Shaping a Minibinder Against a Bacterial HIRAN Domain

A tryptophan stands on a strand of this bacterial HIRAN domain-containing protein, close to where a glycine-bearing loop turns into a short helix. Around it lies the site addressed by a helical minibinder of 63 residues.

Target sequence: MSHEIIPVSPELLALIGTEGINALGLPKREIFLLDIVVAGTSFCPIVQELYPTLLPDTVLRMVRQPPNEHDENAIAIYYEEHRIGYVPQELNLVISRLMDAGKEFYARVVQVKKIHEWVRISAKLFMIE

Starting binder sequence: MSKLKREIMAHFYEILYFMAKKYLKNGNEEDARRYLKSMLSSDEDIEEFIDVIKEDIEREANQ

Predicted complex (target, then binder):
Amino acid sequence: MSHEIIPVSPELLALIGTEGINALGLPKREIFLLDIVVAGTSFCPIVQELYPTLLPDTVLRMVRQPPNEHDENAIAIYYEEHRIGYVPQELNLVISRLMDAGKEFYARVVQVKKIHEWVRISAKLFMIE
Amino acid sequence: MSKLKREIMAHFYEILYFMAKKYLKNGNEEDARRYLKSMLSSDEDIEEFIDVIKEDIEREANQ
Repeated sequence: MSHEIIPVSPELLALIGTEGINALGLPKREIFLLDIVVAGTSFCPIVQELYPTLLPDTVLRMVRQPPNEHDENAIAIYYEEHRIGYVPQELNLVISRLMDAGKEFYARVVQVKKIHEWVRISAKLFMIE
Repeated sequence: MSKLKREIMAHFYEILYFMAKKYLKNGNEEDARRYLKSMLSSDEDIEEFIDVIKEDIEREANQ
């Protein structure tokens, strides 16, 4: 990209150097990737108390986990500070590699439906560029 | 219900969902139903699992 050179003040240039281009308030773009059902909610007992607060469009964090003997590509899903489950293992490979390369991801709740004692949480996954 | 029993039953139903889903994604609906029938006594519960799973599969495929 050539092109236009924007004249900047020394103060603005310093800010860009410490905060990057996002200091200018430019919007990040989100790219919808896929729908999932969150795996492992049954291993997160707090979900039994939290699930009524997981309204549609609630933002969830996606957190890359250190490799472990069960799933070297594990990606945990959090609501605020509480882990509520994982991205299904069969979907982890490409996403985990992109996360390891520095790409940012998050999820949004689509629906919470309790099937007997199991809290089924469906969500959409997004990448931020 | 006690907290421990709730956790055990939550595991049970989650396993049923994902195992039956695995069969259905491979086109093996008869195997999914046989699996669910071996674990559930209610035909209404079995049909609800099948319906929910099929809807989820369709949504996920349209990604």

All structures and outcomes here come from computed predictions, not from measurements of binding. Each step makes a replacement in the parent, the best design so far. At the outset, binder helix 1 lies across target W118 and the stretch from V37 to F43, while binder helix 3 follows the target strands carrying D35, I115 and R120.

The first step is F49→L in binder helix 3, where the phenylalanine rests against target I115. Predicted binding is weaker, and the starting design remains the parent. Leucine still reaches I115, so the contacts alone do not explain the loss.

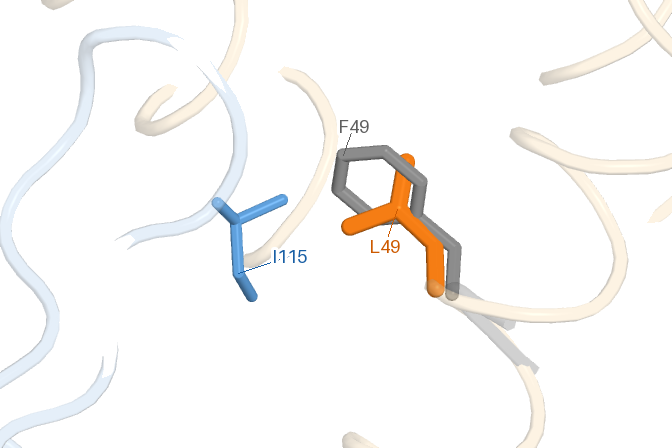
Binder F49→L beside target I115, with the old side chain in gray, the new one in orange and the target in blue. Only one of the repeated predictions is pictured each time, with dashes for its possible hydrogen bonds; the description keeps to bonds found in a majority of the models.

In helix 1, R6→K replaces an arginine that lies against target Q48 and E117. The variant ranks far lower and is set aside. Lysine keeps the positive charge and the contact with E117 but no longer meets Q48. That difference may matter in this parent, though it is thin evidence for so large a drop.

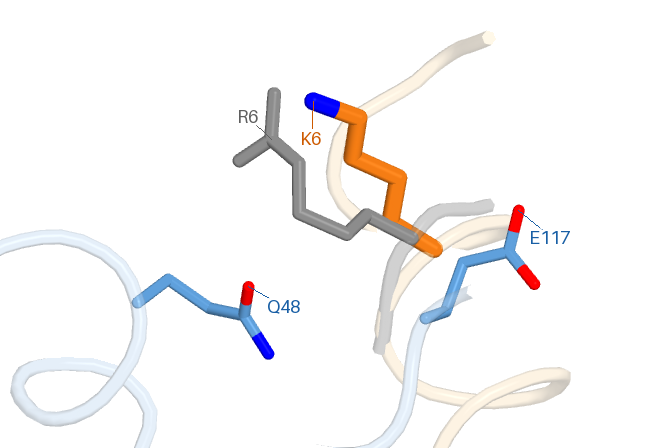
Binder R6→K with target Q48 and E117.

I8→E puts an acidic side chain at a helix 1 position that has no lasting contact with the target. The result is a predicted gain, and this design becomes the parent. E8 makes no lasting contact either, so no direct interaction accounts for it. Glutamate generally suits a helix better than branched isoleucine does, and an effect on the binder's own fold is one possibility.

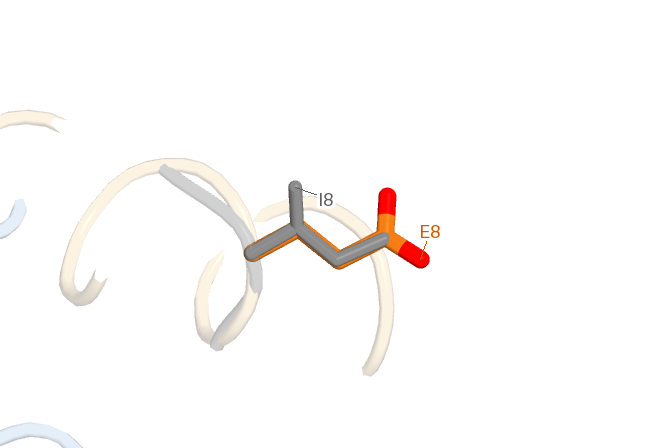
Binder I8→E, with no target residue near enough to be drawn.

At the binder's C-terminus, Q63→M replaces a glutamine that, in the new parent, touches target F32 and D35 and hydrogen bonds to the latter. The ranking is about the same, and Q63 stays. Methionine gives up D35 and lies against target F32 and L34. A polar interaction appears to have been traded for nonpolar contact of similar worth.

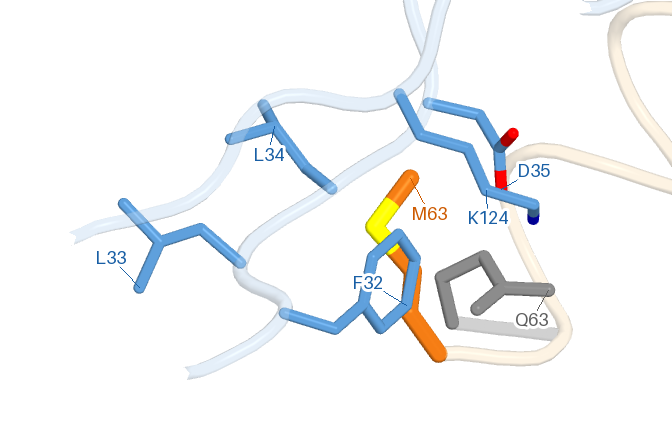
Binder Q63→M with target F32, L33, L34, D35 and K124.

F18→W enlarges a helix 1 ring that sits on target V37 and A39. Predicted binding is stronger, and W18 joins E8 in the parent. Tryptophan meets the same target residues, and on helix 3, binder V52 recovers a contact with target I115 seen in the starting design. The broader ring probably covers the small nonpolar side chains of V37 and A39 more fully, and it may also help seat the rest of the binder.

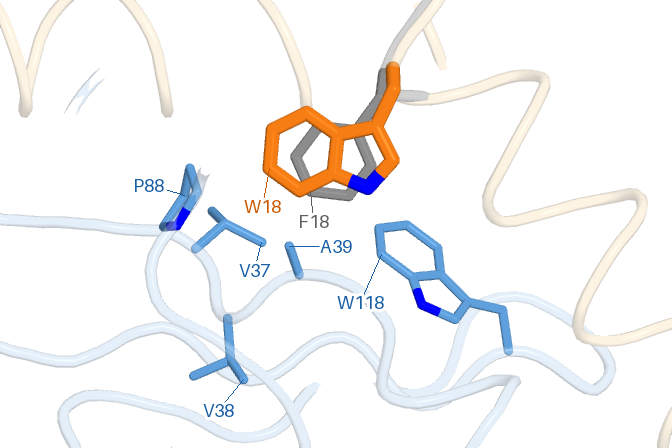
Binder F18→W with target V37, V38, A39, P88 and W118.

The next step, Y35→L, falls in binder helix 2, where the tyrosine has no persistent partner on the target. A large predicted loss follows, and Y35 is retained. Leucine likewise stays clear of the target, but binder E60 loses its contact with target D35. The tyrosine may help hold the binder's helices in their arrangement, which would let a replacement outside the interface be felt within it.

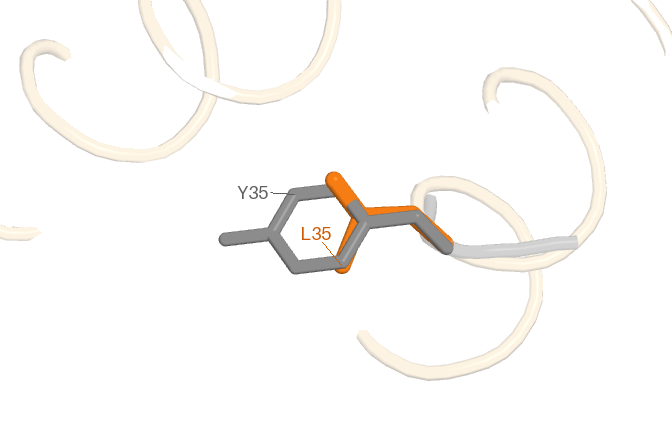
Binder Y35→L, with no target residue within drawing range.

F49→L is now made in the parent carrying E8 and W18, where the phenylalanine still leans on target I115. This time predicted binding is essentially unchanged, and the parent keeps F49. Leucine again touches I115, while binder R6 gains a salt bridge to target E117. That distant pairing might offset a local cost, or this parent may simply depend less on the ring.

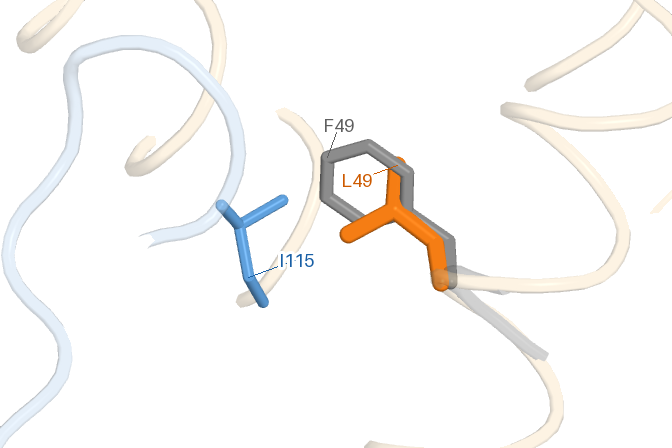
Binder F49→L and target I115.

R6→K is also repeated in this parent, whose arginine contacts target Q48 and E117. The variant ranks about level with the parent and is not adopted. As before, lysine holds E117 and lets go of Q48. The same change in contacts has now accompanied very different outcomes, so losing Q48 cannot by itself explain the earlier drop. The cost of a replacement seems to depend on the sequence around it.

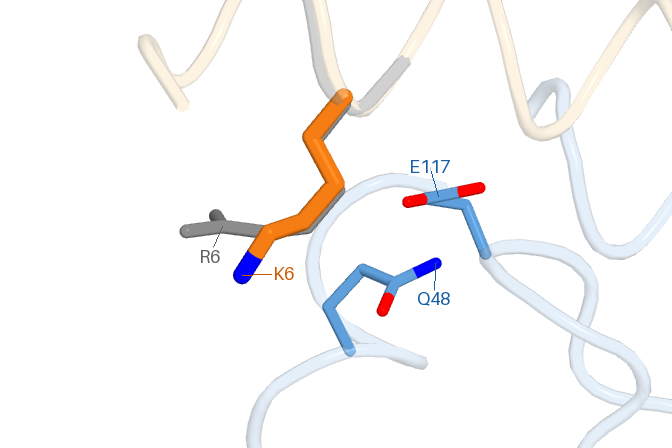
Binder R6→K beside target Q48 and E117.

Y17→I exchanges an aromatic side chain for a branched aliphatic one where helix 1 meets target V37 and W118. The design ranks far lower, so Y17 stays. No reliable placement of the binder emerges, and its new contacts cannot be read. A likely explanation is that isoleucine, although hydrophobic, lacks the reach and flat face needed to span the valine and the tryptophan.

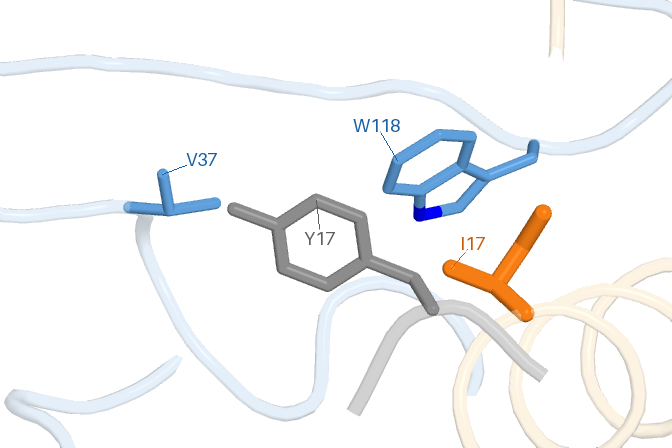
Binder Y17→I with target V37 and W118.

Farther along helix 1, K25→R replaces a lysine that only grazes target E90. There is no appreciable predicted gain or loss, and K25 remains. Arginine does form a salt bridge with E90. Such pairs at the rim of an interface often add little, because water already solvates both charges well, and that may be the case here.

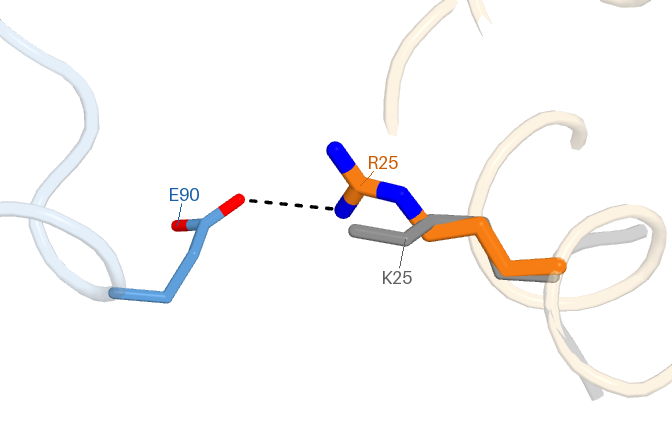
Binder K25→R and target E90.

In helix 3, D56→V replaces an aspartate that touches target V37 and forms a salt bridge with target R120. Predicted binding is much weaker, and the variant is dropped. Valine preserves the V37 contact but cannot pair with the arginine. Elsewhere on the helix, binder V52 parts from target I115, binder E60 parts from target D35, and binder R59 is no longer near R120. The salt bridge may therefore help position this whole stretch of helix.

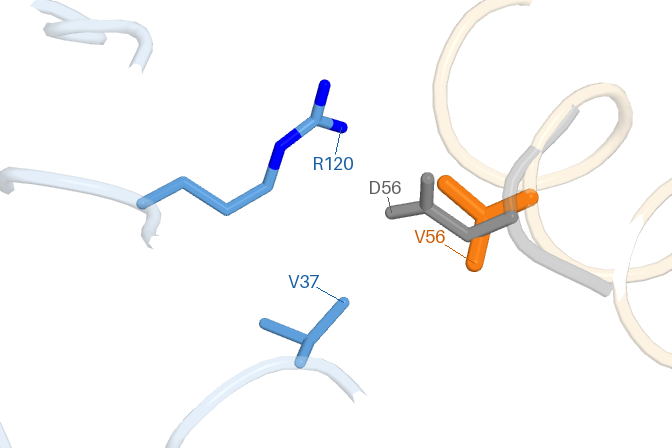
Binder D56→V with target V37 and R120.

H11→R changes a helix 1 histidine that nestles against target S42 and F43 and hydrogen bonds to the S42 backbone. The ranking hardly moves, and the parent keeps H11. Arginine maintains contact with S42 and F43 without the hydrogen bond, which suggests that this particular bond is dispensable as long as the surface stays covered.

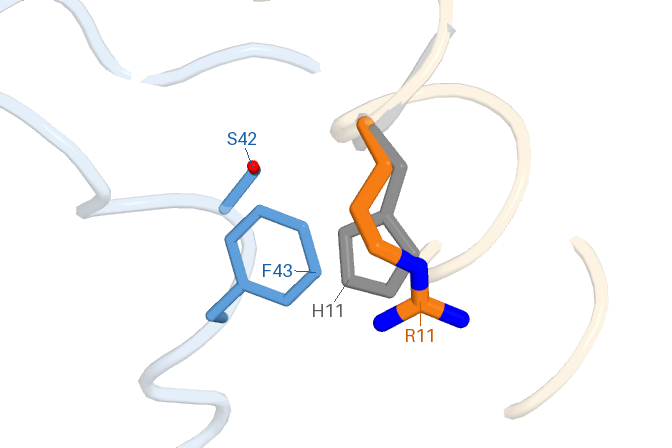
Binder H11→R with target S42 and F43.

E48→D shortens an acidic side chain of helix 3 that just brushes target K113. Predicted binding stays much as it was, and E48 is kept. Aspartate has no consistent contact with the target, and binder V52 loses touch with target I115. Neither interaction seems to carry much weight, so the V52 contact is unlikely to be the main cause of the earlier outcomes it accompanied.

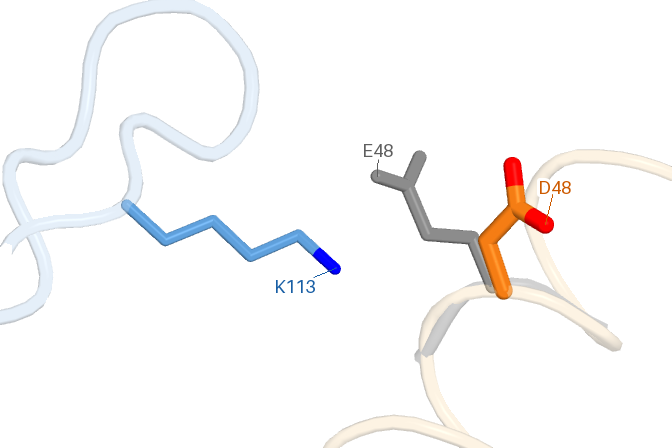
Binder E48→D and target K113.

D56→L places a longer nonpolar side chain than valine where the aspartate meets target V37 and pairs with target R120. The predicted loss is large, and D56 stays. Leucine lies against target K113 and R120, and the interface rearranges. Binder Y17 now touches and hydrogen bonds to R120, and binder E60 forms a salt bridge with it. Meanwhile, hydrogen bonds from binder E14 to the target T41 backbone and from binder D45 to target H116 disappear, as does the contact of binder V52 with target I115. Taken with the valine result, this suggests that the charge is needed at position 56 itself, and that giving R120 other partners does not compensate.

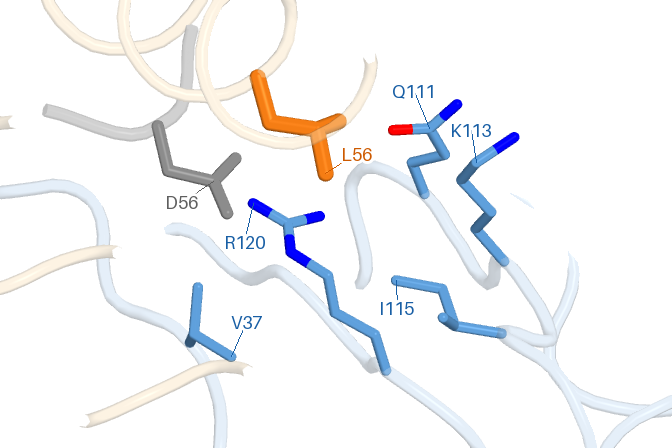
Binder D56→L with target V37, Q111, K113, I115 and R120.

E14→T alters the middle of helix 1. The glutamate lies against target G40, S42 and W118, and it hydrogen bonds to the backbone of G40, T41 and S42 and to the side chains of S42 and W118. The variant ranks far below the parent and is discarded. The model cannot settle on a bound arrangement for it. Backbone NH groups at the start of a helix form a natural pocket for a carboxylate, and threonine, short and uncharged, probably cannot satisfy them.

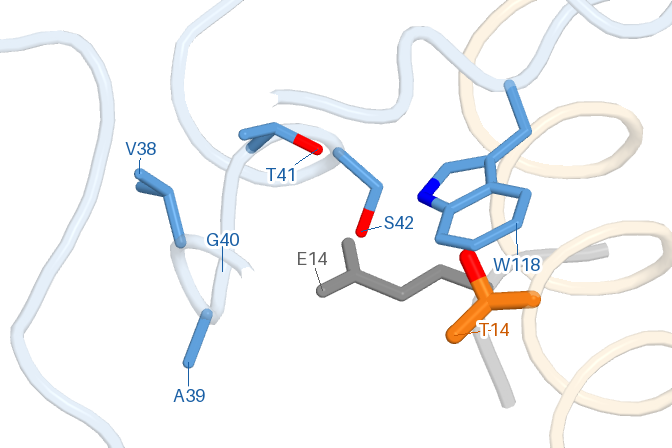
Binder E14→T with target V38, A39, G40, T41, S42 and W118.

At the same position, E14→I offers a hydrophobic side chain in place of the glutamate bonded to target G40, T41, S42 and W118. Predicted binding is far weaker, and E14 is retained. Again there is no dependable model of the complex. The isoleucine side chain cannot hydrogen bond at all, and it would presumably shield the target's polar groups from water while giving them nothing in return.

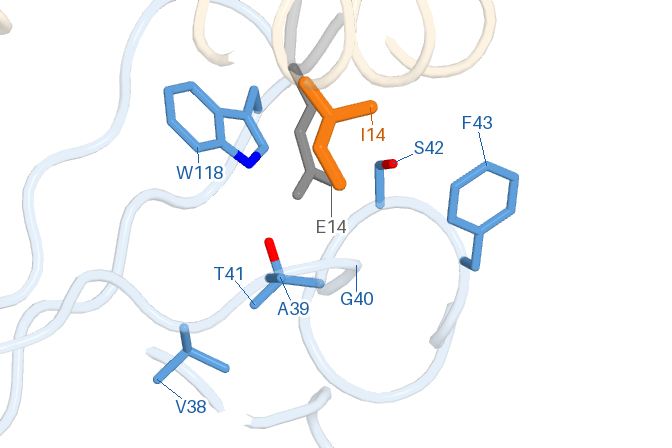
Binder E14→I, laid onto the parent's pose, with target V38, A39, G40, T41, S42, F43 and W118.

W18→Y puts a different aromatic ring where the binder's tryptophan covers target V37 and A39. This brings a large predicted loss, and W18 stays. Tyrosine touches only A39. Binder Y17 also loses V37, and binder E14 loses its hydrogen bonds to target W118 and the T41 backbone. Size alone is an unlikely cause, since the smaller phenylalanine reaches both V37 and A39. The polar hydroxyl may sit poorly on this nonpolar patch and shift the neighboring part of helix 1.

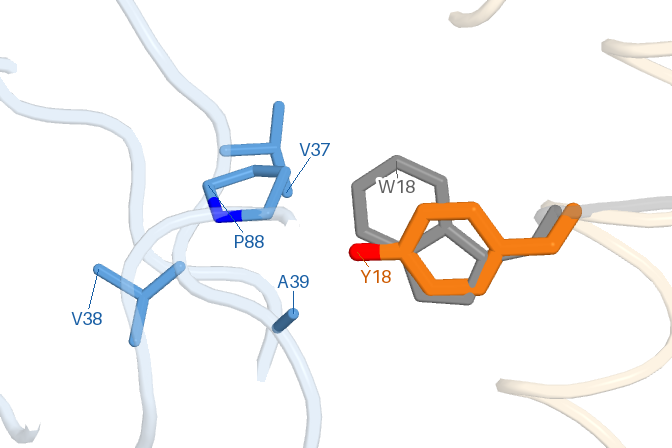
Binder W18→Y with target V37, V38, A39 and P88.

R6→Q removes the charge from the helix 1 side chain that meets target Q48 and E117. The design ranks about equal to the parent, which keeps R6. Glutamine reaches both target residues. Since lysine is also tolerated in this parent, neither the positive charge nor the Q48 contact appears individually essential here.

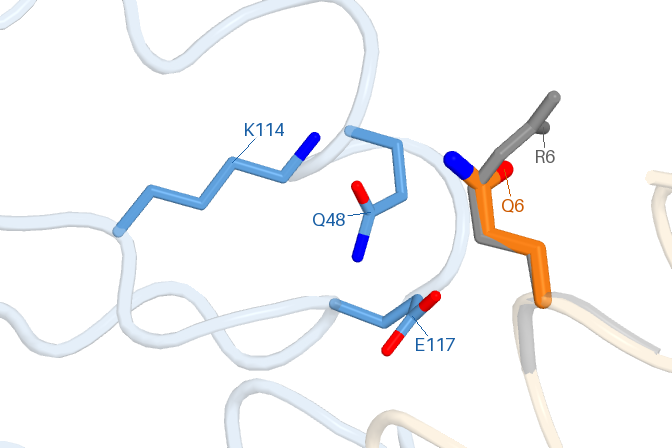
Binder R6→Q with target Q48, K114 and E117.

The best design overall carries I8→E + F18→W, each of which gives a predicted gain in its own step. It ranks higher than the starting design, and its interface is modelled with confidence.

Final binder sequence: MSKLKREEMAHFYEILYWMAKKYLKNGNEEDARRYLKSMLSSDEDIEEFIDVIKEDIEREANQ

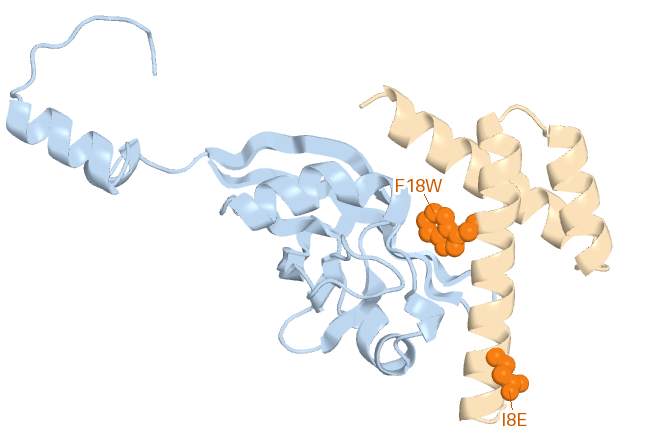
The final complex, with the target in pale blue, the binder in pale orange and the side chains from I8→E + F18→W as orange spheres.

For this target, the predictions favor a binder that combines well-placed acidic groups with aromatic cover. Binder position 14 calls for a glutamate that reaches the backbone of target G40 to S42 and the side chains of S42 and W118. Position 56 calls for an aspartate paired with target R120. Between these anchors, the preferred residues are a tyrosine at 17, spanning target V37 and W118, and a tryptophan at 18, covering target V37 and A39. Outside the interface, glutamate at binder position 8 and tyrosine at 35 are favored, possibly through the binder's own fold.

The predictions are more permissive at binder positions 11, 25, 48 and 63, where the replacements tried make little difference even when they add a salt bridge or remove a hydrogen bond. Arginine at 6 and phenylalanine at 49 are the safer choices, since lysine and leucine there are tolerated in the later parent but not in the starting design. The replacements to avoid, all with large predicted losses, are threonine or isoleucine at 14, valine or leucine at 56, isoleucine at 17, tyrosine at 18 and leucine at 35.